# Side-chain swaps in a minibinder for ferrous ion uptake protein A

The binder covers an exposed strand edge of ferrous ion uptake protein A, from the Terrabacteria group. On one side of this edge lie helices bearing a phenylalanine, a leucine and arginines. On the other is a nonpolar patch of leucine, proline and valine.

Target sequence: MTLDQTKPGQTFLIRSIDDPAARLAAIRFGIAEGSRASCQTVLPGGPVVVRKGKQEMALGRSLAHRITVELVEG

Starting binder, 88 residues: SNEVDPEGLRRIREAILEARRAQEEGRRTGRSVEVFLRISPDPEDGRFSIVDFLMRAGGRETVLRARVTRRQAAEVLQLDHDAMTPPQ

Modelled complex:
Amino acid sequence: MTLDQTKPGQTFLIRSIDDPAARLAAIRFGIAEGSRASCQTVLPGGPVVVRKGKQEMALGRSLAHRITVELVEG
Amino acid sequence: SNEVDPEGLRRIREAILEARRAQEEGRRTGRSVEVFLRISPDPEDGRFSIVDFLMRAGGRETVLRARVTRRQAAEVLQLDHDAMTPPQ
């Protein structure tokens, strides 16, 4: 599933980021394959807000759709 | 330092609105526009937050960073949310 398909409260692992330029941008902000994060907010047509540690990150839907995640137990 | 960066904050707010315009234009032209906003606690003073902003459109990249209060960071996140939601 992709990051934009997650629901608030779900915890996931980042499995892949399909675009190399998007992957490099995500790594700059602490999102890389193998990272664990949780969905905080998803609004229809709006950004996906995720939490990783003490950081909150808002990702545009275009980027979130290119990020494959695997749901895990929190 | 415990001071906010009001000029950096202003630039980030303007960049968020510009990113919305670019995304609307990109939907019409098929051009990808990627926007990322990160809010993290200031490691030196928990009353403040660091806001990082990235926009990538075509081969251009805009990167901004500002130290703000926690309230200002919440307002920036709300602005980003509102700007990224398509208008009716």

The binder's first strand pairs with the edge through backbone hydrogen bonds to target Glu56, Ala58 and Gly60. Each design makes one swap in the parent, the best binder so far. All structures are computed, and outcomes come from comparing predicted interfaces, not from measurements.

## Design 1

What does threonine in place of Val33 do in a binder loop?

Prediction: The swap is neutral, and the parent stays. Valine only grazes target Ser62, and threonine makes no lasting contact, so its hydroxyl appears to have nothing to work with.

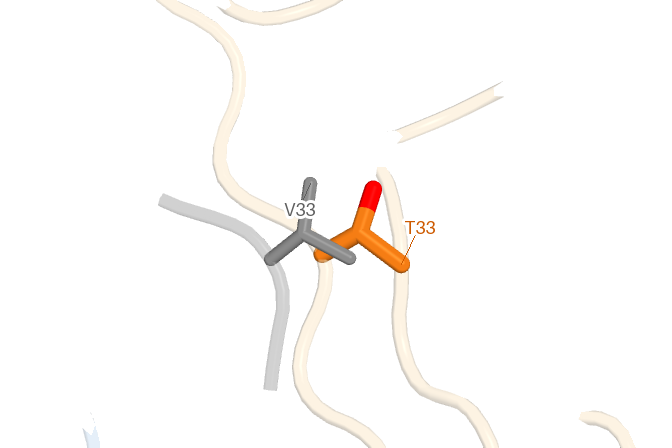
Threonine (orange) in place of Val33 (gray), with no target residue, blue in other close-ups, near enough to draw. The close-ups each come from a single predicted structure, whose polar contacts are dashed; the text goes by what most predictions agree on, which may be fewer bonds.

## Design 2

How does aspartate in place of Glu34 fare on the binder's first strand?

Prediction: It comes out far ahead and becomes the parent. Both acids sit near the like charge of target Asp19, but aspartate forms a salt bridge with target Arg66. The shorter chain probably positions its charge better, outweighing a lost contact between binder His81 and target Pro47.

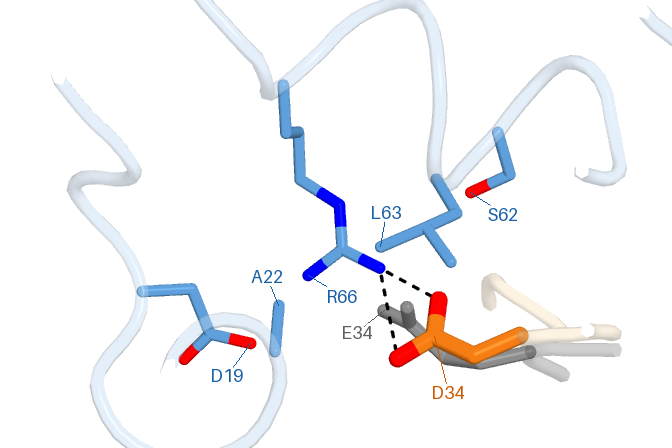
Aspartate in place of Glu34, with target Asp19, Leu63 and Arg66.

## Design 3

What follows from lysine in place of Ile39, on the same strand?

Prediction: The design ranks worse. Lysine keeps the backbone hydrogen bond to target Glu56 and adds packing and a salt bridge there. These gains do not explain the decline.

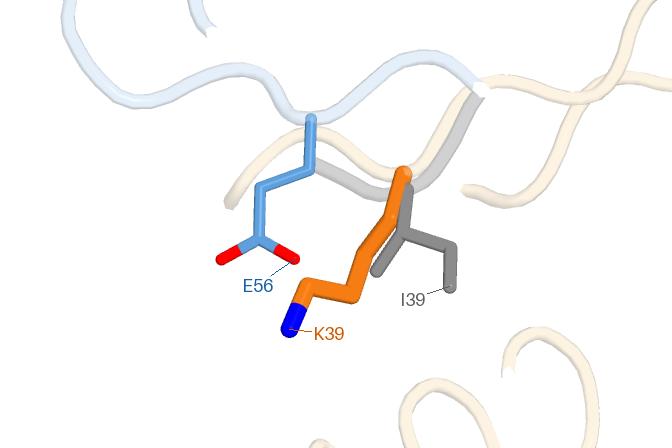
Lysine in place of Ile39, beside target Glu56.

## Design 4

And histidine in place of Ile39?

Prediction: It falls far behind the parent. Histidine retains the backbone pairing, lies against target Glu56 and hydrogen-bonds to it. Elsewhere, binder Arg38 gains a hydrogen bond to target Gln55, while binder His81 loses target Val49. That loss may contribute, but hardly explains so large a drop.

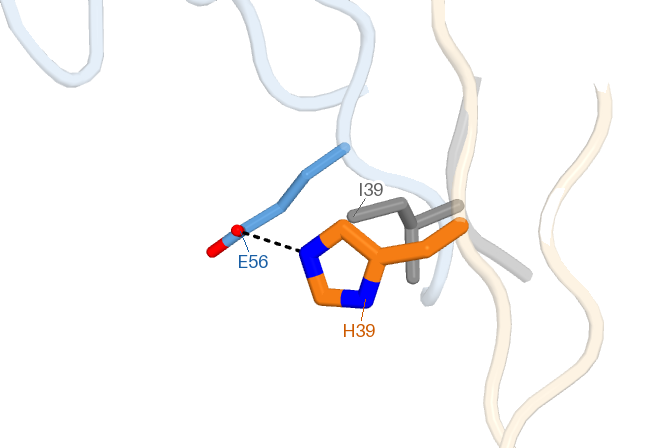
Histidine in place of Ile39, beside target Glu56.

## Design 5

What happens with asparagine in place of Leu54, on the binder's second strand?

Prediction: The swap is expected to destabilize the complex. Leucine covers target Ala25 and Phe29, whereas asparagine reaches only Phe29. Binder Arg56 and His81 also lose their packing against target Ala21 and Val49, respectively. A polar amide probably suits this greasy surface poorly.

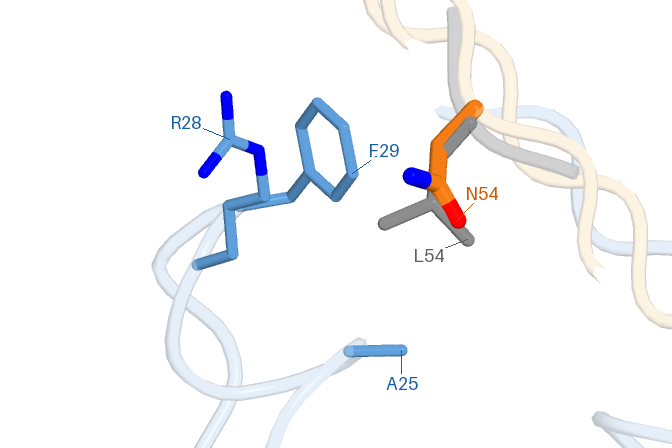
Asparagine in place of Leu54, with target Ala25, Arg28 and Phe29.

## Design 6

How does glutamine in place of Arg56 compare, further along that strand?

Prediction: It comes out behind. Arginine rests against target Ala21, which glutamine scarcely reaches, suggesting that the longer side chain provides useful cover.

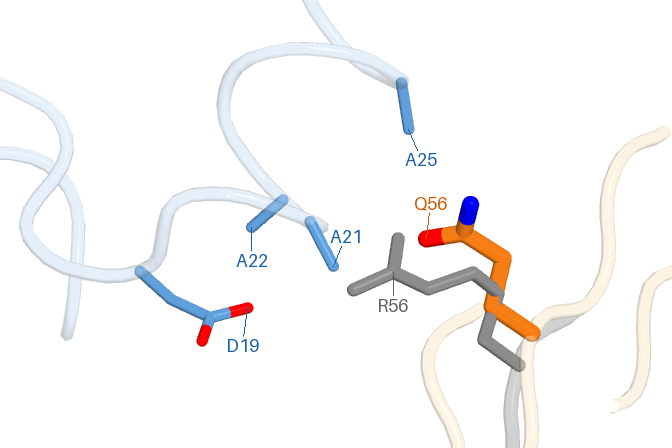
Glutamine in place of Arg56, near target Asp19 and Ala21.

## Design 7

What does phenylalanine in place of Asp80 do in the binder's second helix?

Prediction: The swap is beneficial and is carried forward. Aspartate only brushes target Pro47 and Ala58. The ring packs against both, and binder His81 regains Pro47. A large hydrophobic group likely matches this patch better than a charge does.

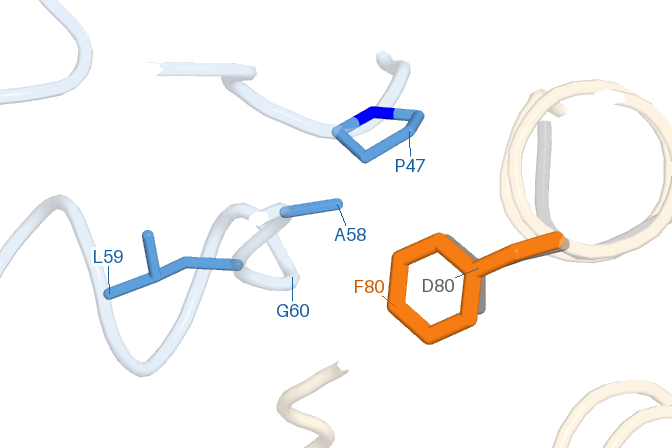
Phenylalanine in place of Asp80, with target Pro47 and Ala58.

## Design 8

With Phe80 present, what comes of glutamate in place of Asp34?

Prediction: This reversal ranks worse, so aspartate stays. Glutamate touches target Leu63, but gives up the salt bridge to Arg66 and sits near the negative Asp19. The comparison again points to the value of that bridge.

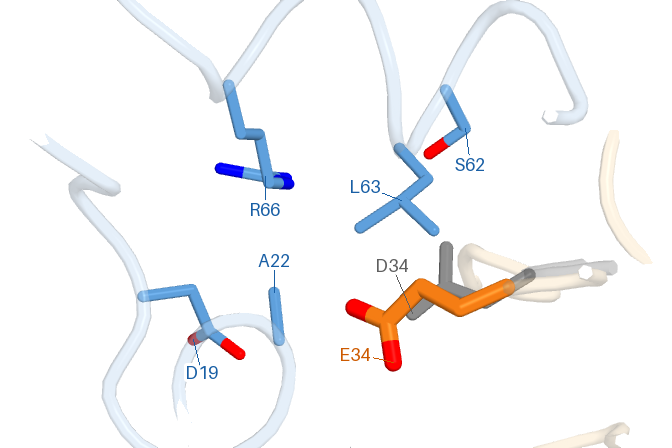
Glutamate in place of Asp34, with target Asp19, Leu63 and Arg66.

## Design 9

How does leucine in place of Ser40 fare on the first strand?

Prediction: It ranks level with the parent and is not kept. Leucine packs against target Gln55, which serine only skims, and binder Arg38 gains packing and a hydrogen bond there. Binder Asp34, however, now lies near target Asp19, possibly offsetting the gains.

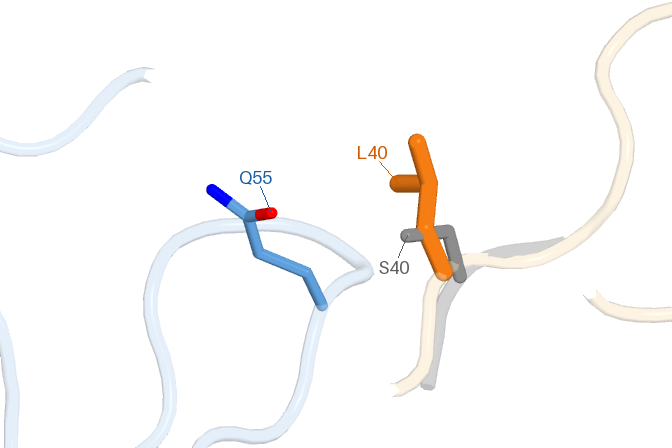
Leucine in place of Ser40, beside target Gln55.

## Design 10

What is the effect of glutamate in place of Arg38, also on the first strand?

Prediction: It is strongly deleterious. Both residues lie against target Phe29 and Met57, but glutamate trades arginine's hydrogen bond to the Phe29 backbone for one to Gln55. Binder Leu54 loses target Ala25 and Phe29, and binder Phe36 shifts from target Leu63 to Ala25. Arginine may anchor this whole cluster.

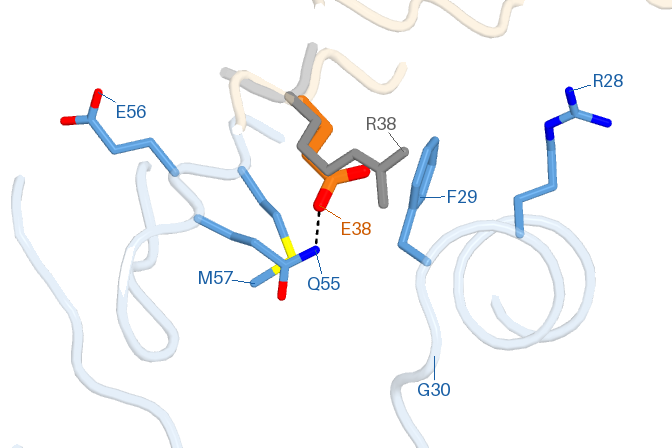
Glutamate in place of Arg38, with target Phe29, Gln55 and Met57.

## Design 11

And tyrosine in place of Arg38?

Prediction: The design ranks worse. Tyrosine contacts target Phe29 and hydrogen-bonds to Gln55, but loses Met57 and the bond to the Phe29 backbone. Binder Leu54 again loses its packing, supporting an anchoring role for arginine that bulk alone cannot fill.

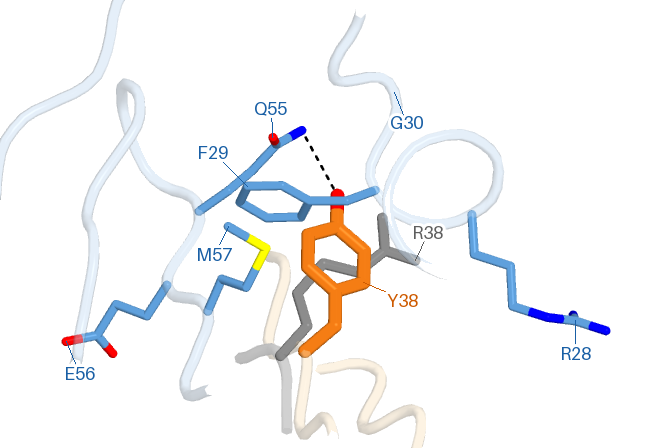
Tyrosine in place of Arg38, with target Phe29, Gln55 and Met57.

## Design 12

Where does arginine in place of Ile39 rank?

Prediction: It is about even with the parent, which stays. Arginine preserves the backbone pairing and adds a salt bridge to target Glu56, while binder Arg38 gains contact with target Gln55. Lysine also formed this bridge and ranked worse, so the charge pair seems to offer little.

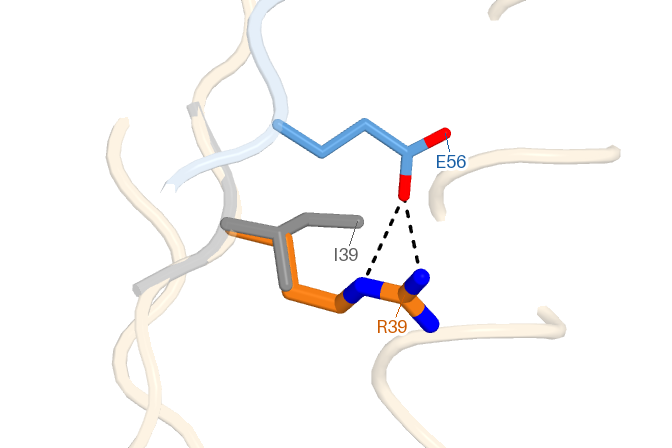
Arginine in place of Ile39, beside target Glu56.

## Design 13

What happens with glycine in place of Asp52, on the second strand?

Prediction: The design comes out far behind. Aspartate leans on target Phe29, but the variant cannot be placed reliably on the target, so its contacts are unknown. Glycine removes the side chain and may also loosen the strand.

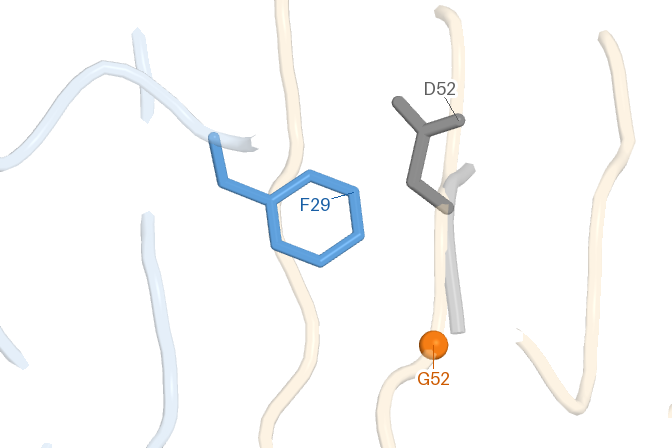
Glycine in place of Asp52, overlaid on the parent's pose, near target Phe29.

## Design 14

What follows from leucine in place of His81, in the second helix?

Prediction: The swap is expected to stabilize the complex and is kept. Histidine contacts target Leu43 and Pro47, and leucine extends that packing to Val49. A fully nonpolar side chain plausibly fits better here, even though binder Asp34 again approaches target Asp19.

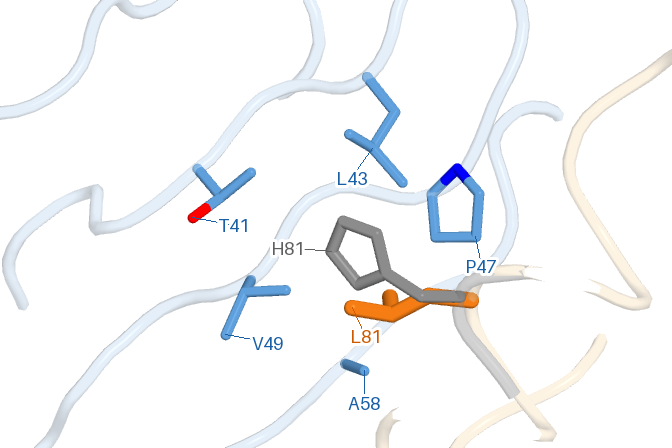
Leucine in place of His81, with target Leu43, Pro47 and Val49.

## Design 15

How does isoleucine in place of Phe36 compare on the first strand?

Prediction: It ranks better and becomes the parent. Phenylalanine touches target Phe29, Ile31, Met57 and Leu63, while isoleucine keeps only Phe29 and Leu63. The contacts do not explain the gain, though isoleucine's branched shape generally suits strands.

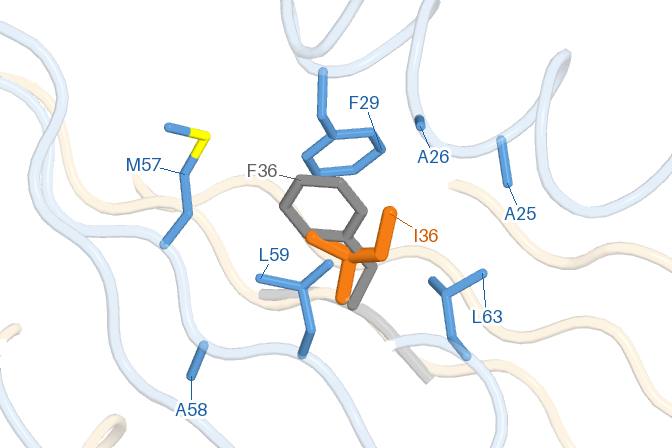
Isoleucine in place of Phe36, with target Phe29, Met57 and Leu63.

## Design 16

What does methionine in place of Leu54 do?

Prediction: It is neutral, and leucine stays. Like asparagine, methionine keeps target Phe29 and loses Ala25. Since only asparagine ranks worse, hydrophobic character may matter more than reaching Ala25.

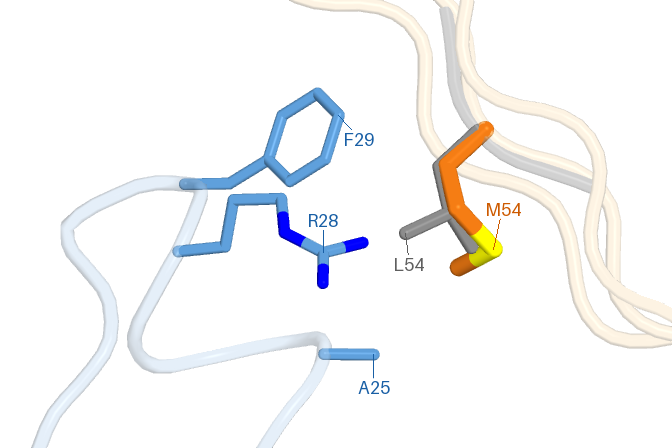
Methionine in place of Leu54, with target Ala25 and Phe29.

## Design 17

What comes of alanine in place of Pro86, in the binder's tail?

Prediction: The ranking is essentially unchanged, and the parent stays. Proline's packing against target Gly45 gives way to a backbone hydrogen bond with it, apparently an even exchange.

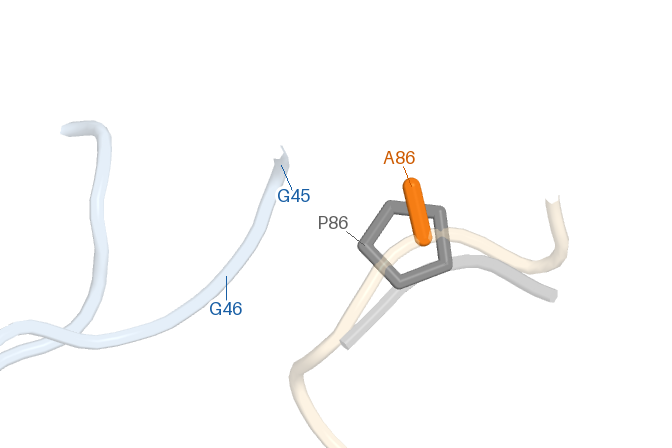
Alanine in place of Pro86, with target Gly45 and Gly46.

## Design 18

How does arginine in place of Leu37 fare on the first strand?

Prediction: It ranks far worse. Arginine keeps the backbone bond to target Ala58, adding packing there and a salt bridge to Glu56. However, binder Ser40 loses target Gln55, and binder Leu81 loses target Val49. The long, charged side chain may disturb the surrounding fit.

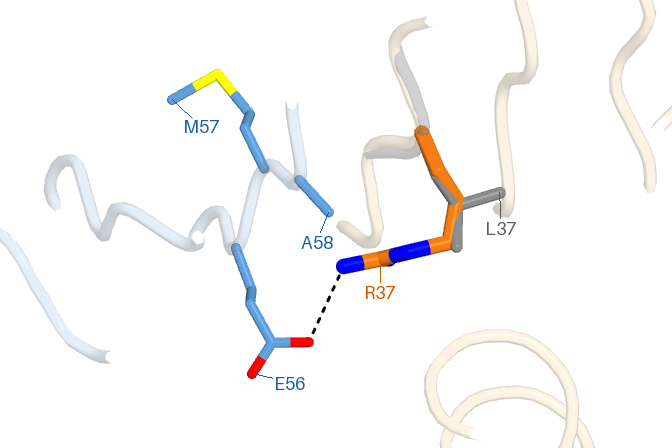
Arginine in place of Leu37, with target Glu56, Met57 and Ala58.

## The highest-ranked binder

Design 15 ranks best overall, far ahead of the start in the prediction. It carries Asp34, Ile36, Phe80 and Leu81.

Its sequence: SNEVDPEGLRRIREAILEARRAQEEGRRTGRSVDVILRISPDPEDGRFSIVDFLMRAGGRETVLRARVTRRQAAEVLQLFLDAMTPPQ

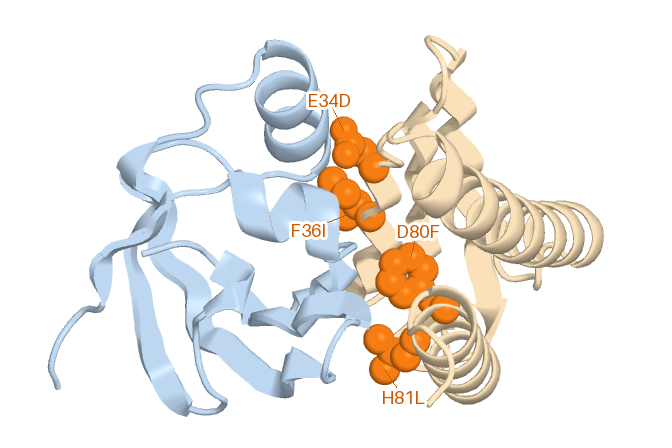
The final complex, with the target pale blue, the binder pale orange and side chains that differ from the start as orange spheres.

## What this target wants

The predictions favor a binder strand paired with the target's edge through the backbones of Val35, Leu37 and Ile39. Facing the target's helices, they prefer a short acid at binder position 34 for target Arg66, isoleucine at 36 for Phe29 and Leu63, and arginine at 38 for the Phe29 backbone. Binder Asp52 and a hydrophobic residue at 54 complete the cover around target Phe29, and arginine outranks glutamine at 56. Over the patch around target Pro47, nonpolar side chains are favored at binder positions 80 and 81.

The predictions argue against glutamate or tyrosine at binder position 38, glycine at 52, asparagine at 54, arginine at 37, and lysine or histidine at 39. Added contacts alone are a poor guide: no swap that forms a salt bridge with target Glu56 comes out ahead.